# Designing an antibody Fv against a bacterial DUF5659 protein

The target was a bacterial DUF5659 domain-containing protein, or possibly one domain of it. The site combined a stretch of β-sheet with neighbouring helices and loops, offering hydrophobic patches among charged side chains. All structures and outcomes described here came from a computational model and remain unverified predictions.

Target: MTDKEKFFGGDPSNFKFMTYDLGLASALVTLGYALWNLDKANIQKAQFLFIRDEHIDKMVNEYWDDKLMLPARSLIENQKMLKNRIYSSIE

Starting Fv: VH: EVKLVESGGGLGQPGGSLRLSCATSGFTLDFDFMNWARQPPGKALEWLGFIVKHRGEDTTEYSASVKGRFTISRDNSQGILYLQMNTLRAEDSATYYCARRKDPSNVYWGQGTSVTVSS VL: DVLMTQTPLSLPVSLGDQASISCRFSQSLDDEFDKLFLEWYLQKSGQSPKLLIYKASKRYSGVPDRFSGSGSGTDFTLKISRVEAEDLGVYYCFQTLGLPWTFGGGTKLEIK

The predicted pose of the binder on its target:
């Protein structure tokens, strides 16, 4: 099974990763994960949707374990970008 | 201003190849899904595929109708999106559009370029 | 694959009529998250498609308020409260919920 087949299995939930956490979303953007969608309409709590691949669960675990190493300036800039998208189109 | 202009359409032979270009200006590609779609004469729009940067690399996805025959690529330094169409079939005759998808509220389309594949 | 059925295929109207176009999914979109992935487009003759509605119900910039999108579950609707000549063309629903991304079959809005 190739990475693409594993990544885009038949169930839509199998290739999507969602989080409400801005810090984790910023880390995923900094790791280069493509942001599939961003929802700002529900309960004033942004939902970040990323393309899931076979590596994302490891990255998420490392983030929560405080073991994920990222370029510091890029992380800060990506968080600013995500905040800007959240607040520039308040619904 | 965001602008997309397709070119490279024309007459193709069955089994042959054509390469379409989409010249882009007014944006950078960091989070953008760059898409190709087509519309045969008198028929519905059909999404063909996209290219997006994912984990530092270009990642592509295709509709079943073109997978294995068409390849999407881009030159970020020149701002050009490409559609390489191989093993052409009569049913590939259509107007081809490129489209930029920045986020759900920001989608931009080119004007289209016409491809005719004679039998 | 996410399956969509768009109806009607042709919708003849008089100017000033209300028009209603339906897009039905093979699976329910009950989650507010799922509605993020539904869009409506208008394609006028000889032109590229133009975004009208995104996130099932949000009007794109510059779209008149006579256009509205709504729906839940499997059934989603685009309504035009009073059809004007500039509204004529072919309407498409479009989903990015799952790959492949797909358009509906289109609805031609035309004068009867």
């Amino acid at each position: 099974m190739t990475d693409k087949e594993k990544f885009f299995g038949g169930d839509p939930s199998n290739f999507k990763f969602m989080t409400y956490d801005l810090g984790l979303a910023s880390a995923l953007v900094t790791l280069g994960y493509a942001l599939w969608n961003l929802d700002k309409a529900n309960i004033q709590k942004a939902q970040f949707l990323f393309i899931r691949d076979e590596h994302i669960d490891k990255m998420v675990n490392e983030y929560w374990d405080d073991k994920l190493m990222l370029p510091a300036r890029s992380l800060i800039e990506n968080q600013k970008m995500l905040k800007n998208r959240i607040y520039s189109s308040i619904e | 201003e965001v602008k997309l202009v397709e070119s490279g359409g024309g007459l193709g032979q069955p089994g042959g190849s054509l390469r379409l270009s989409c010249a882009t200006s007014g944006f950078t590609l960091d989070f953008d899904f760059m898409n190709w779609a087509r519309q045969p004469p008198g028929k519905a729009l059909e999404w063909l595929g996209f290219i997006v940067k994912h984990r530092g690399e270009d990642t592509t996805e295709y509709s079943a109708s073109v997978k294995g025959r068409f390849t999407i690529s881009r030159d970020n330094s020149q701002g050009i999106l490409y559609l390489q169409m191989n093993t052409l079939r009569a049913e590939d005759s259509a107007t081809y559009y490129c489209a930029r998808r920045k986020d759900p509220s920001n989608v931009y389309w080119g004007q289209g370029t016409s491809v005719t594949v004679s039998s | 694959d996410v399956l969509m059925t768009q109806t009607p295929l042709s919708l003849p109207v008089s100017l000033g009529d209300q028009a209603s176009i339906s897009c039905r999914f093979s699976q329910s979109l009950d989650d507010e998250f799922d509605k993020l992935f539904l869009e409506w487009y208008l394609q006028k003759s000889g032109q590229s498609p133009k975004l009208l509605i995104y996130k099932a119900s949000k009007r794109y910039s510059g779209v008149p308020d006579r256009f509205s999108g709504s729906g839940s579950g499997t059934d989603f609707t685009l309504k035009i409260s009073r059809v004007e000549a500039e509204d004529l063309g072919v309407y498409y629903c479009f989903q990015t919920l799952g790959l492949p991304w797909t358009f509906g079959g289109g609805t031609k809005l035309e004068i009867k």

Numbering is sequential along each chain. Binder residues are marked VH or VL, and unmarked residues belong to the target. Each design was compared with the working design, the best up to that point.

## 1. VH K102D and VL L36M

Swapping in VH K102D and VL L36M left predicted binding essentially unchanged. VH Lys102 had grazed Arg85, whereas the aspartate made a backbone hydrogen bond to it. VL Leu36 had packed against Asn37 and Asp39, which the methionine only brushed. Gain and loss may have cancelled, and neither swap was kept.

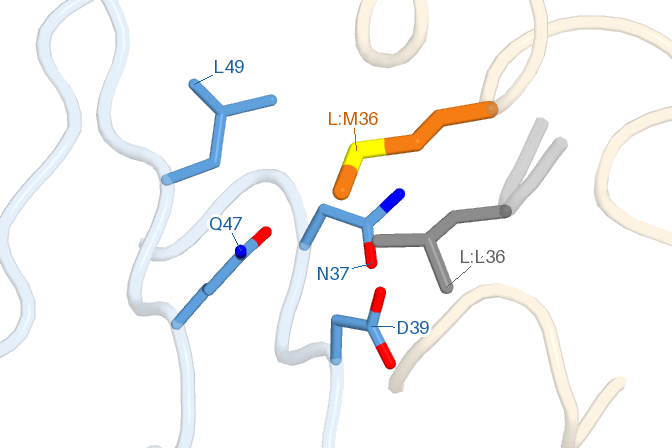
VL L36M is shown near Asn37, Asp39, Gln47 and Leu49, with the old side chain gray, the new one orange and target residues blue. Each close-up shows one of several predicted models, with close polar atoms joined by dashes; the text counts only contacts that most of the models share.

## 2. VL D34V, L36F and Y54P

With VL D34V, L36F and Y54P, predicted binding was about the same, though the model could not place this variant reliably. VL Asp34 and VL Tyr54 had made only glancing contact with Lys16 and Glu91, respectively, so they perhaps had little to lose. The working design stayed.

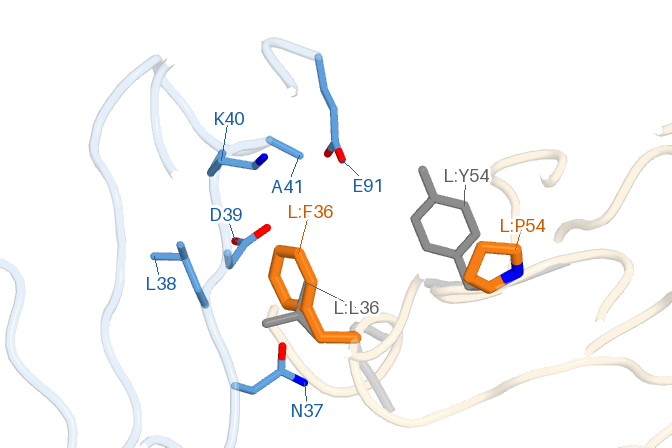
VL L36F and Y54P are overlaid on the earlier pose near Asn37, Asp39 and Glu91.

## 3. VH R55N and VL F33H

The design carrying VH R55N and VL F33H was predicted to bind more weakly. VH Arg55 had packed against Tyr33 and His55 and formed a salt bridge with Asp53, while VL Phe33 lay against Met18 and Gln47. Smaller, polar replacements plausibly covered these surfaces less well, but no dependable pose emerged. Both were dropped.

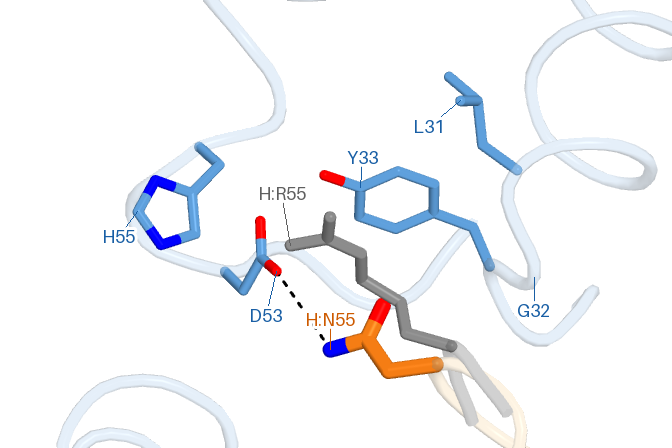
VH R55N is shown with Gly32, Tyr33, Asp53 and His55.

## 4. VH R55F, VL K35Y and VL L97G

Together, VH R55F, VL K35Y and VL L97G were predicted to strengthen binding. VH Phe55 gave up the Asp53 salt bridge but kept the backbone hydrogen bond to Gly32 and packed across Leu31, Gly32 and Tyr33, a surface suited to a nonpolar ring. VL Gly97 made a backbone hydrogen bond to Lys16, which the leucine had only skimmed. Neither residue at VL 35 held a steady contact. The credit could not be divided, and all three entered the working design.

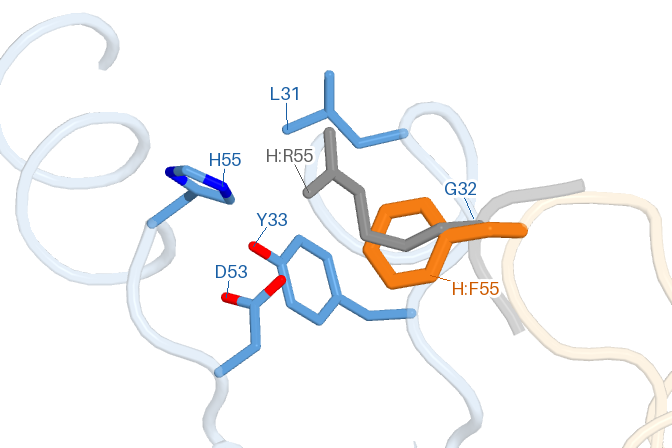
VH R55F is shown with Leu31, Gly32, Tyr33 and Asp53.

## 5. VL L36I, T96G and G98S

Predicted binding was reduced by VL L36I, T96G and G98S. VL Leu36 had rested against Asp39, VL Thr96 had made a backbone hydrogen bond to Trp36, and VL Gly98 had no steady partner. Moving a glycine within CDR-L3 could have altered the loop's shape, but the uncertain pose left the cause open. None was retained.

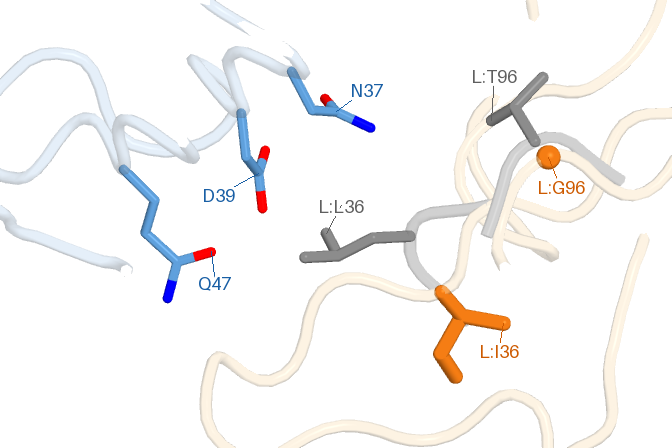
VL L36I and T96G are overlaid on the earlier pose with Asn37, Asp39 and Gln47.

## 6. VH D32E and H54F

VH D32E with H54F was predicted to weaken binding greatly, and the pair was discarded. VH Asp32 had formed a salt bridge with Arg85, and VH His54 had packed against Phe7 and Tyr33. A longer acid or a bulkier ring may have fitted poorly, although the variant's placement was too uncertain to tell.

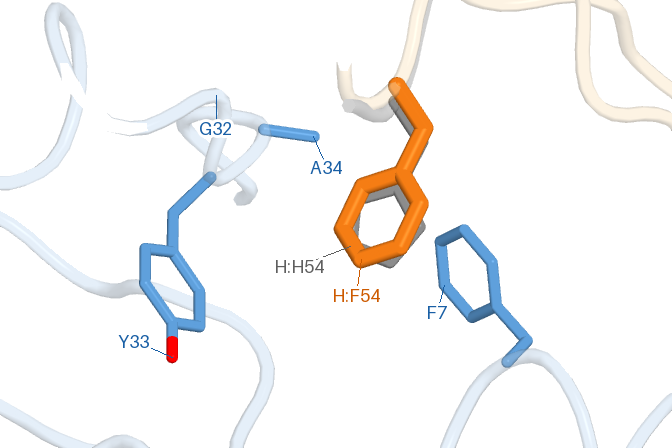
VH H54F is overlaid on the earlier pose with Phe7, Tyr33 and Ala34.

## 7. VL Y35D, L36S and L99K

After VL Y35D, L36S and L99K, predicted binding was sharply reduced. The swaps removed leucines that had packed against Asp39 (VL 36) and against Phe8 and Trp36 (VL 99), along with a tyrosine lacking steady contacts. Losing so much hydrophobic surface at once may have mattered, but there was no trustworthy pose to examine. The set was abandoned.

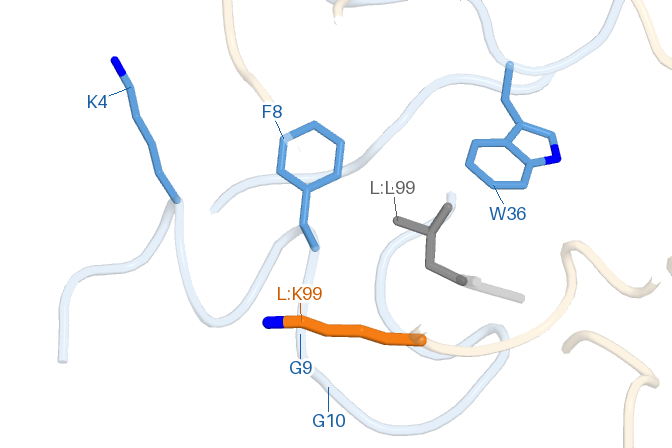
VL L99K is shown near Lys4, Phe8 and Trp36.

## 8. VL L99D

VL L99D alone left predicted binding about level and was not adopted. The aspartate still packed against Phe8 but lost the leucine's contact with Trp36. This position therefore seemed not to require a hydrophobic side chain, so losing its leucine was unlikely to be the whole explanation for design 7.

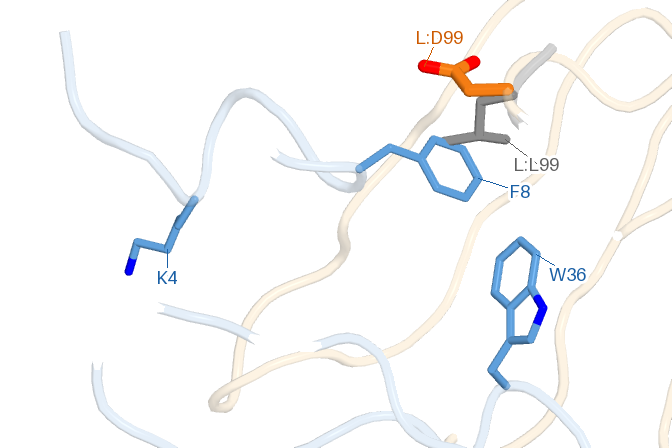
VL L99D is shown with Lys4, Phe8 and Trp36.

## 9. VH S105E and N106L

VH S105E and N106L made no appreciable difference to predicted binding. Both original residues had grazed Lys40; now the glutamate brushed Asn37 and the leucine had no steady partner. The pose shifted, and VH Asp103 gained a salt bridge with Arg85 as VH Lys102 lost contact with it. This apparently even trade was not carried forward.

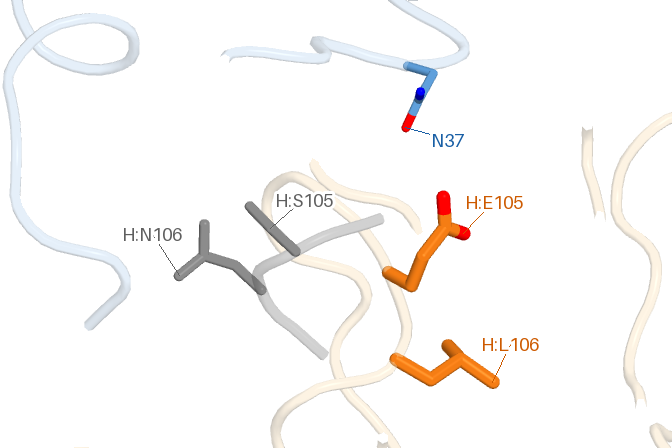
VH S105E and N106L are shown near Asn37, with the old binder overlaid on the new pose.

## 10. VH K102R and VL P100V

With VH K102R and VL P100V, the Fv was predicted to bind much more tightly. The local contacts did not explain this. VH Arg102 still packed against Arg85, despite their like charges, but lost the lysine's backbone hydrogen bond there and its contact with Glu91. Neither residue at VL 100 steadily touched the target. Better seating may have helped, since VH Phe33 gained packing with Ile51, VL Tyr35 with Asp39, and VL Leu99 with Phe15. This became the working design.

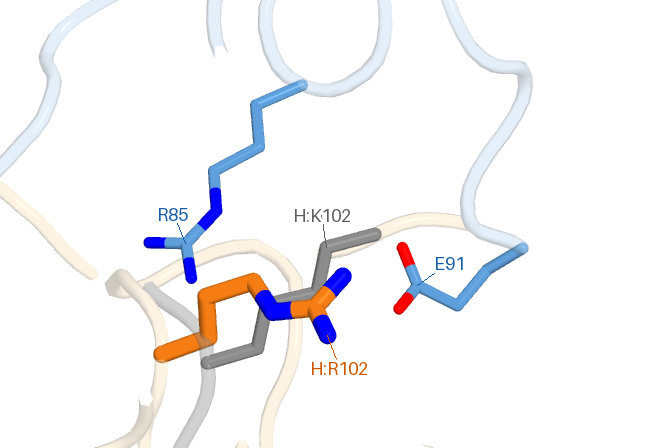
VH K102R is shown with Arg85 and Glu91.

## 11. VH F33Q and VL Y60H

Combining VH F33Q with VL Y60H was predicted to weaken binding markedly. VH Phe33 had covered Ala34, Trp36 and Ile51, a hydrophobic patch ill suited to glutamine, whereas VL Tyr60 had no steady contact. That made the VH swap the likelier cause, though it was not isolated and the new pose was unreliable. Neither was kept.

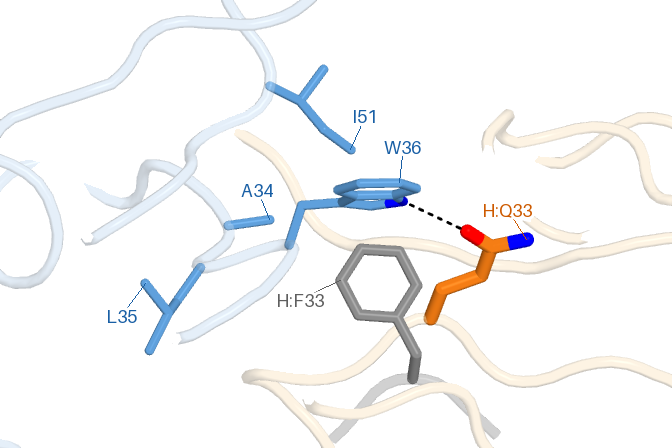
VH F33Q is shown with Ala34, Leu35, Trp36 and Ile51.

## 12. VH F55Y, VL Y35F and VL L99F

The design with VH F55Y, VL Y35F and VL L99F was predicted to bind far more weakly. VH Tyr55 added hydrogen bonds to Tyr33 and Asp53 but stopped packing against Leu31 and Gly32. VL Phe35 exchanged Asn37 for Gln47 and Leu49, and VL Phe99 extended onto Trp36 and Ile51. Meanwhile VL Trp101 lost Trp36, VL Phe37 lost Lys16, and VL Lys55 lost Asp39. The new contacts may have displaced more useful ones, and the working design stood.

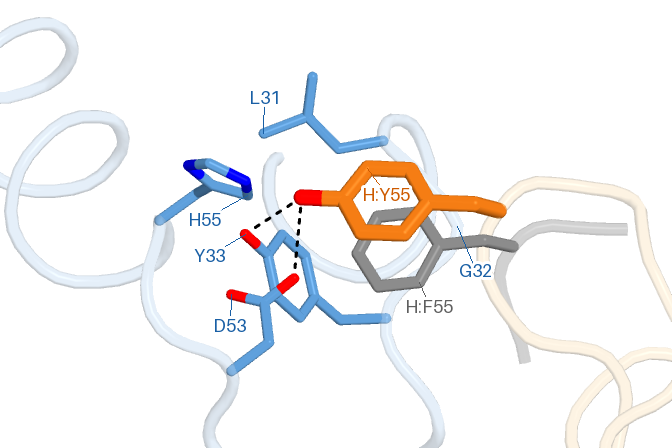
VH F55Y is shown with Leu31, Gly32, Tyr33 and Asp53.

## 13. VH H54Y, VH F55R and VL D30N

VH H54Y, VH F55R and VL D30N reduced predicted binding and were set aside. VH Tyr54 hydrogen-bonded to Asp53 but lost the histidine's packing with Ala34. VH Arg55 recovered its Asp53 salt bridge at the expense of packing across Leu31 to Tyr33. VL 30 lacked steady contacts throughout. As in design 12, exposed polar bonds to Asp53 seemed a poor exchange for packing, although the same VL contacts were also lost again.

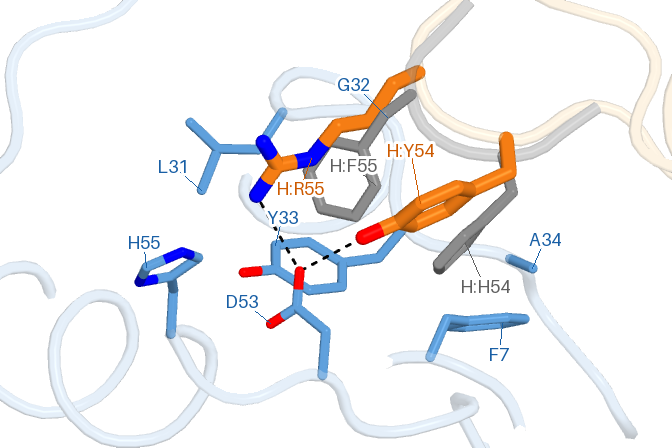
VH H54Y and F55R are shown with Phe7, Leu31, Tyr33, Ala34 and Asp53.

## 14. VH P104E

On its own, VH P104E greatly improved predicted binding. The proline had only skimmed Asn37 and Leu38, while the glutamate packed against Ile90. VH Arg101 gained packing with Trp36, and VH Phe33 with Leu35. VH Arg102 left Arg85, although VH Arg100 moved near that positive charge. With no salt bridge seen for the glutamate, the benefit may have come from its reach and a less constrained CDR-H3. The swap joined the working design.

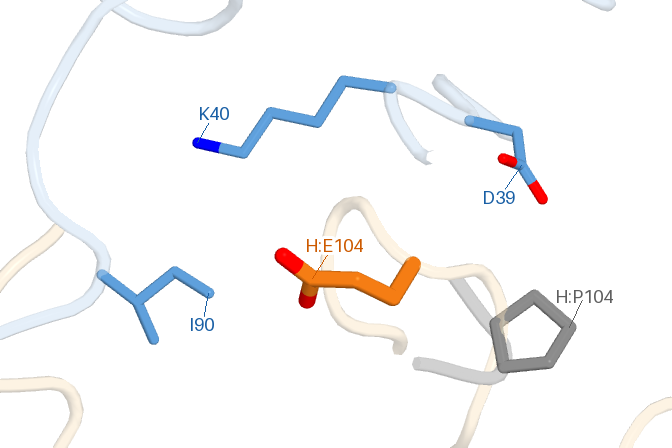
VH P104E is shown with Asp39, Lys40 and Ile90, with the old binder overlaid on the new pose.

## 15. VH F31V, VH R101V and VL F37D

Predicted binding was heavily reduced by VH F31V, VH R101V and VL F37D. VH Val31 kept Met81 but lost Val29, and VH Val101 lost the arginine's packing with Trp36 and Asn37. VL Asp37 traded the phenylalanine's contacts with Trp36, Asn37 and Leu49 for a salt bridge to Lys16. The pose shifted, and new polar contacts apparently could not replace the lost packing. None was kept.

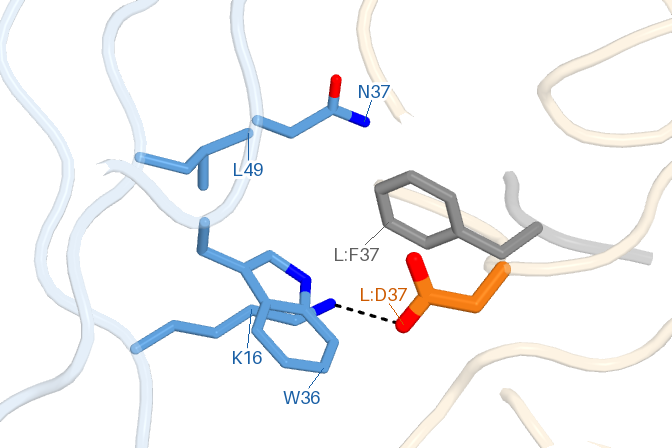
VL F37D is shown with Lys16, Trp36, Asn37 and Leu49.

## The final design

Design 14 was the best overall, with a confidently modelled interface and much tighter predicted binding than the start. It carried VH R55F, K102R and P104E, and VL K35Y, L97G and P100V.

Final Fv: VH: EVKLVESGGGLGQPGGSLRLSCATSGFTLDFDFMNWARQPPGKALEWLGFIVKHFGEDTTEYSASVKGRFTISRDNSQGILYLQMNTLRAEDSATYYCARRRDESNVYWGQGTSVTVSS VL: DVLMTQTPLSLPVSLGDQASISCRFSQSLDDEFDYLFLEWYLQKSGQSPKLLIYKASKRYSGVPDRFSGSGSGTDFTLKISRVEAEDLGVYYCFQTGGLVWTFGGGTKLEIK

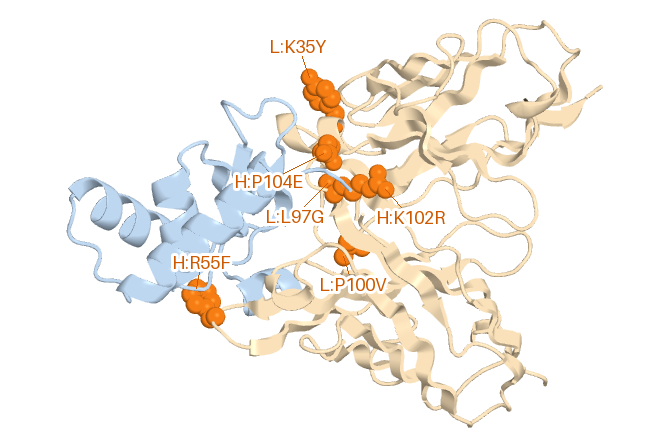
The whole final complex is shown with the target pale blue, the binder pale orange and side chains differing from the start as orange spheres.

## What this target wants

The predictions favored large side chains around Trp36, supplied by VH Phe33, VL Phe37 and the long stem of VH Arg101. Further aromatic packing came from VH Phe31 on Val29 and Met81, and VH Phe55 on Leu31 to Tyr33. Around these, the final model paired VH Asp32 and VH Asp103 with Arg85, VL Asp31 with Lys16, and VL Lys55 with Asp39.

In CDR-H3, glutamate was favored over proline at VH 104, the only gain traced to a single swap. VH Arg102 with VL Val100, and VL Tyr35 with VL Gly97, were supported only in their combinations. VL 99 tolerated leucine or aspartate against Phe8.

The predictions argued against replacing the interface phenylalanines with small or polar residues, enlarging VH His54, or pursuing Asp53 at the cost of packing, although each warning came from designs with several swaps.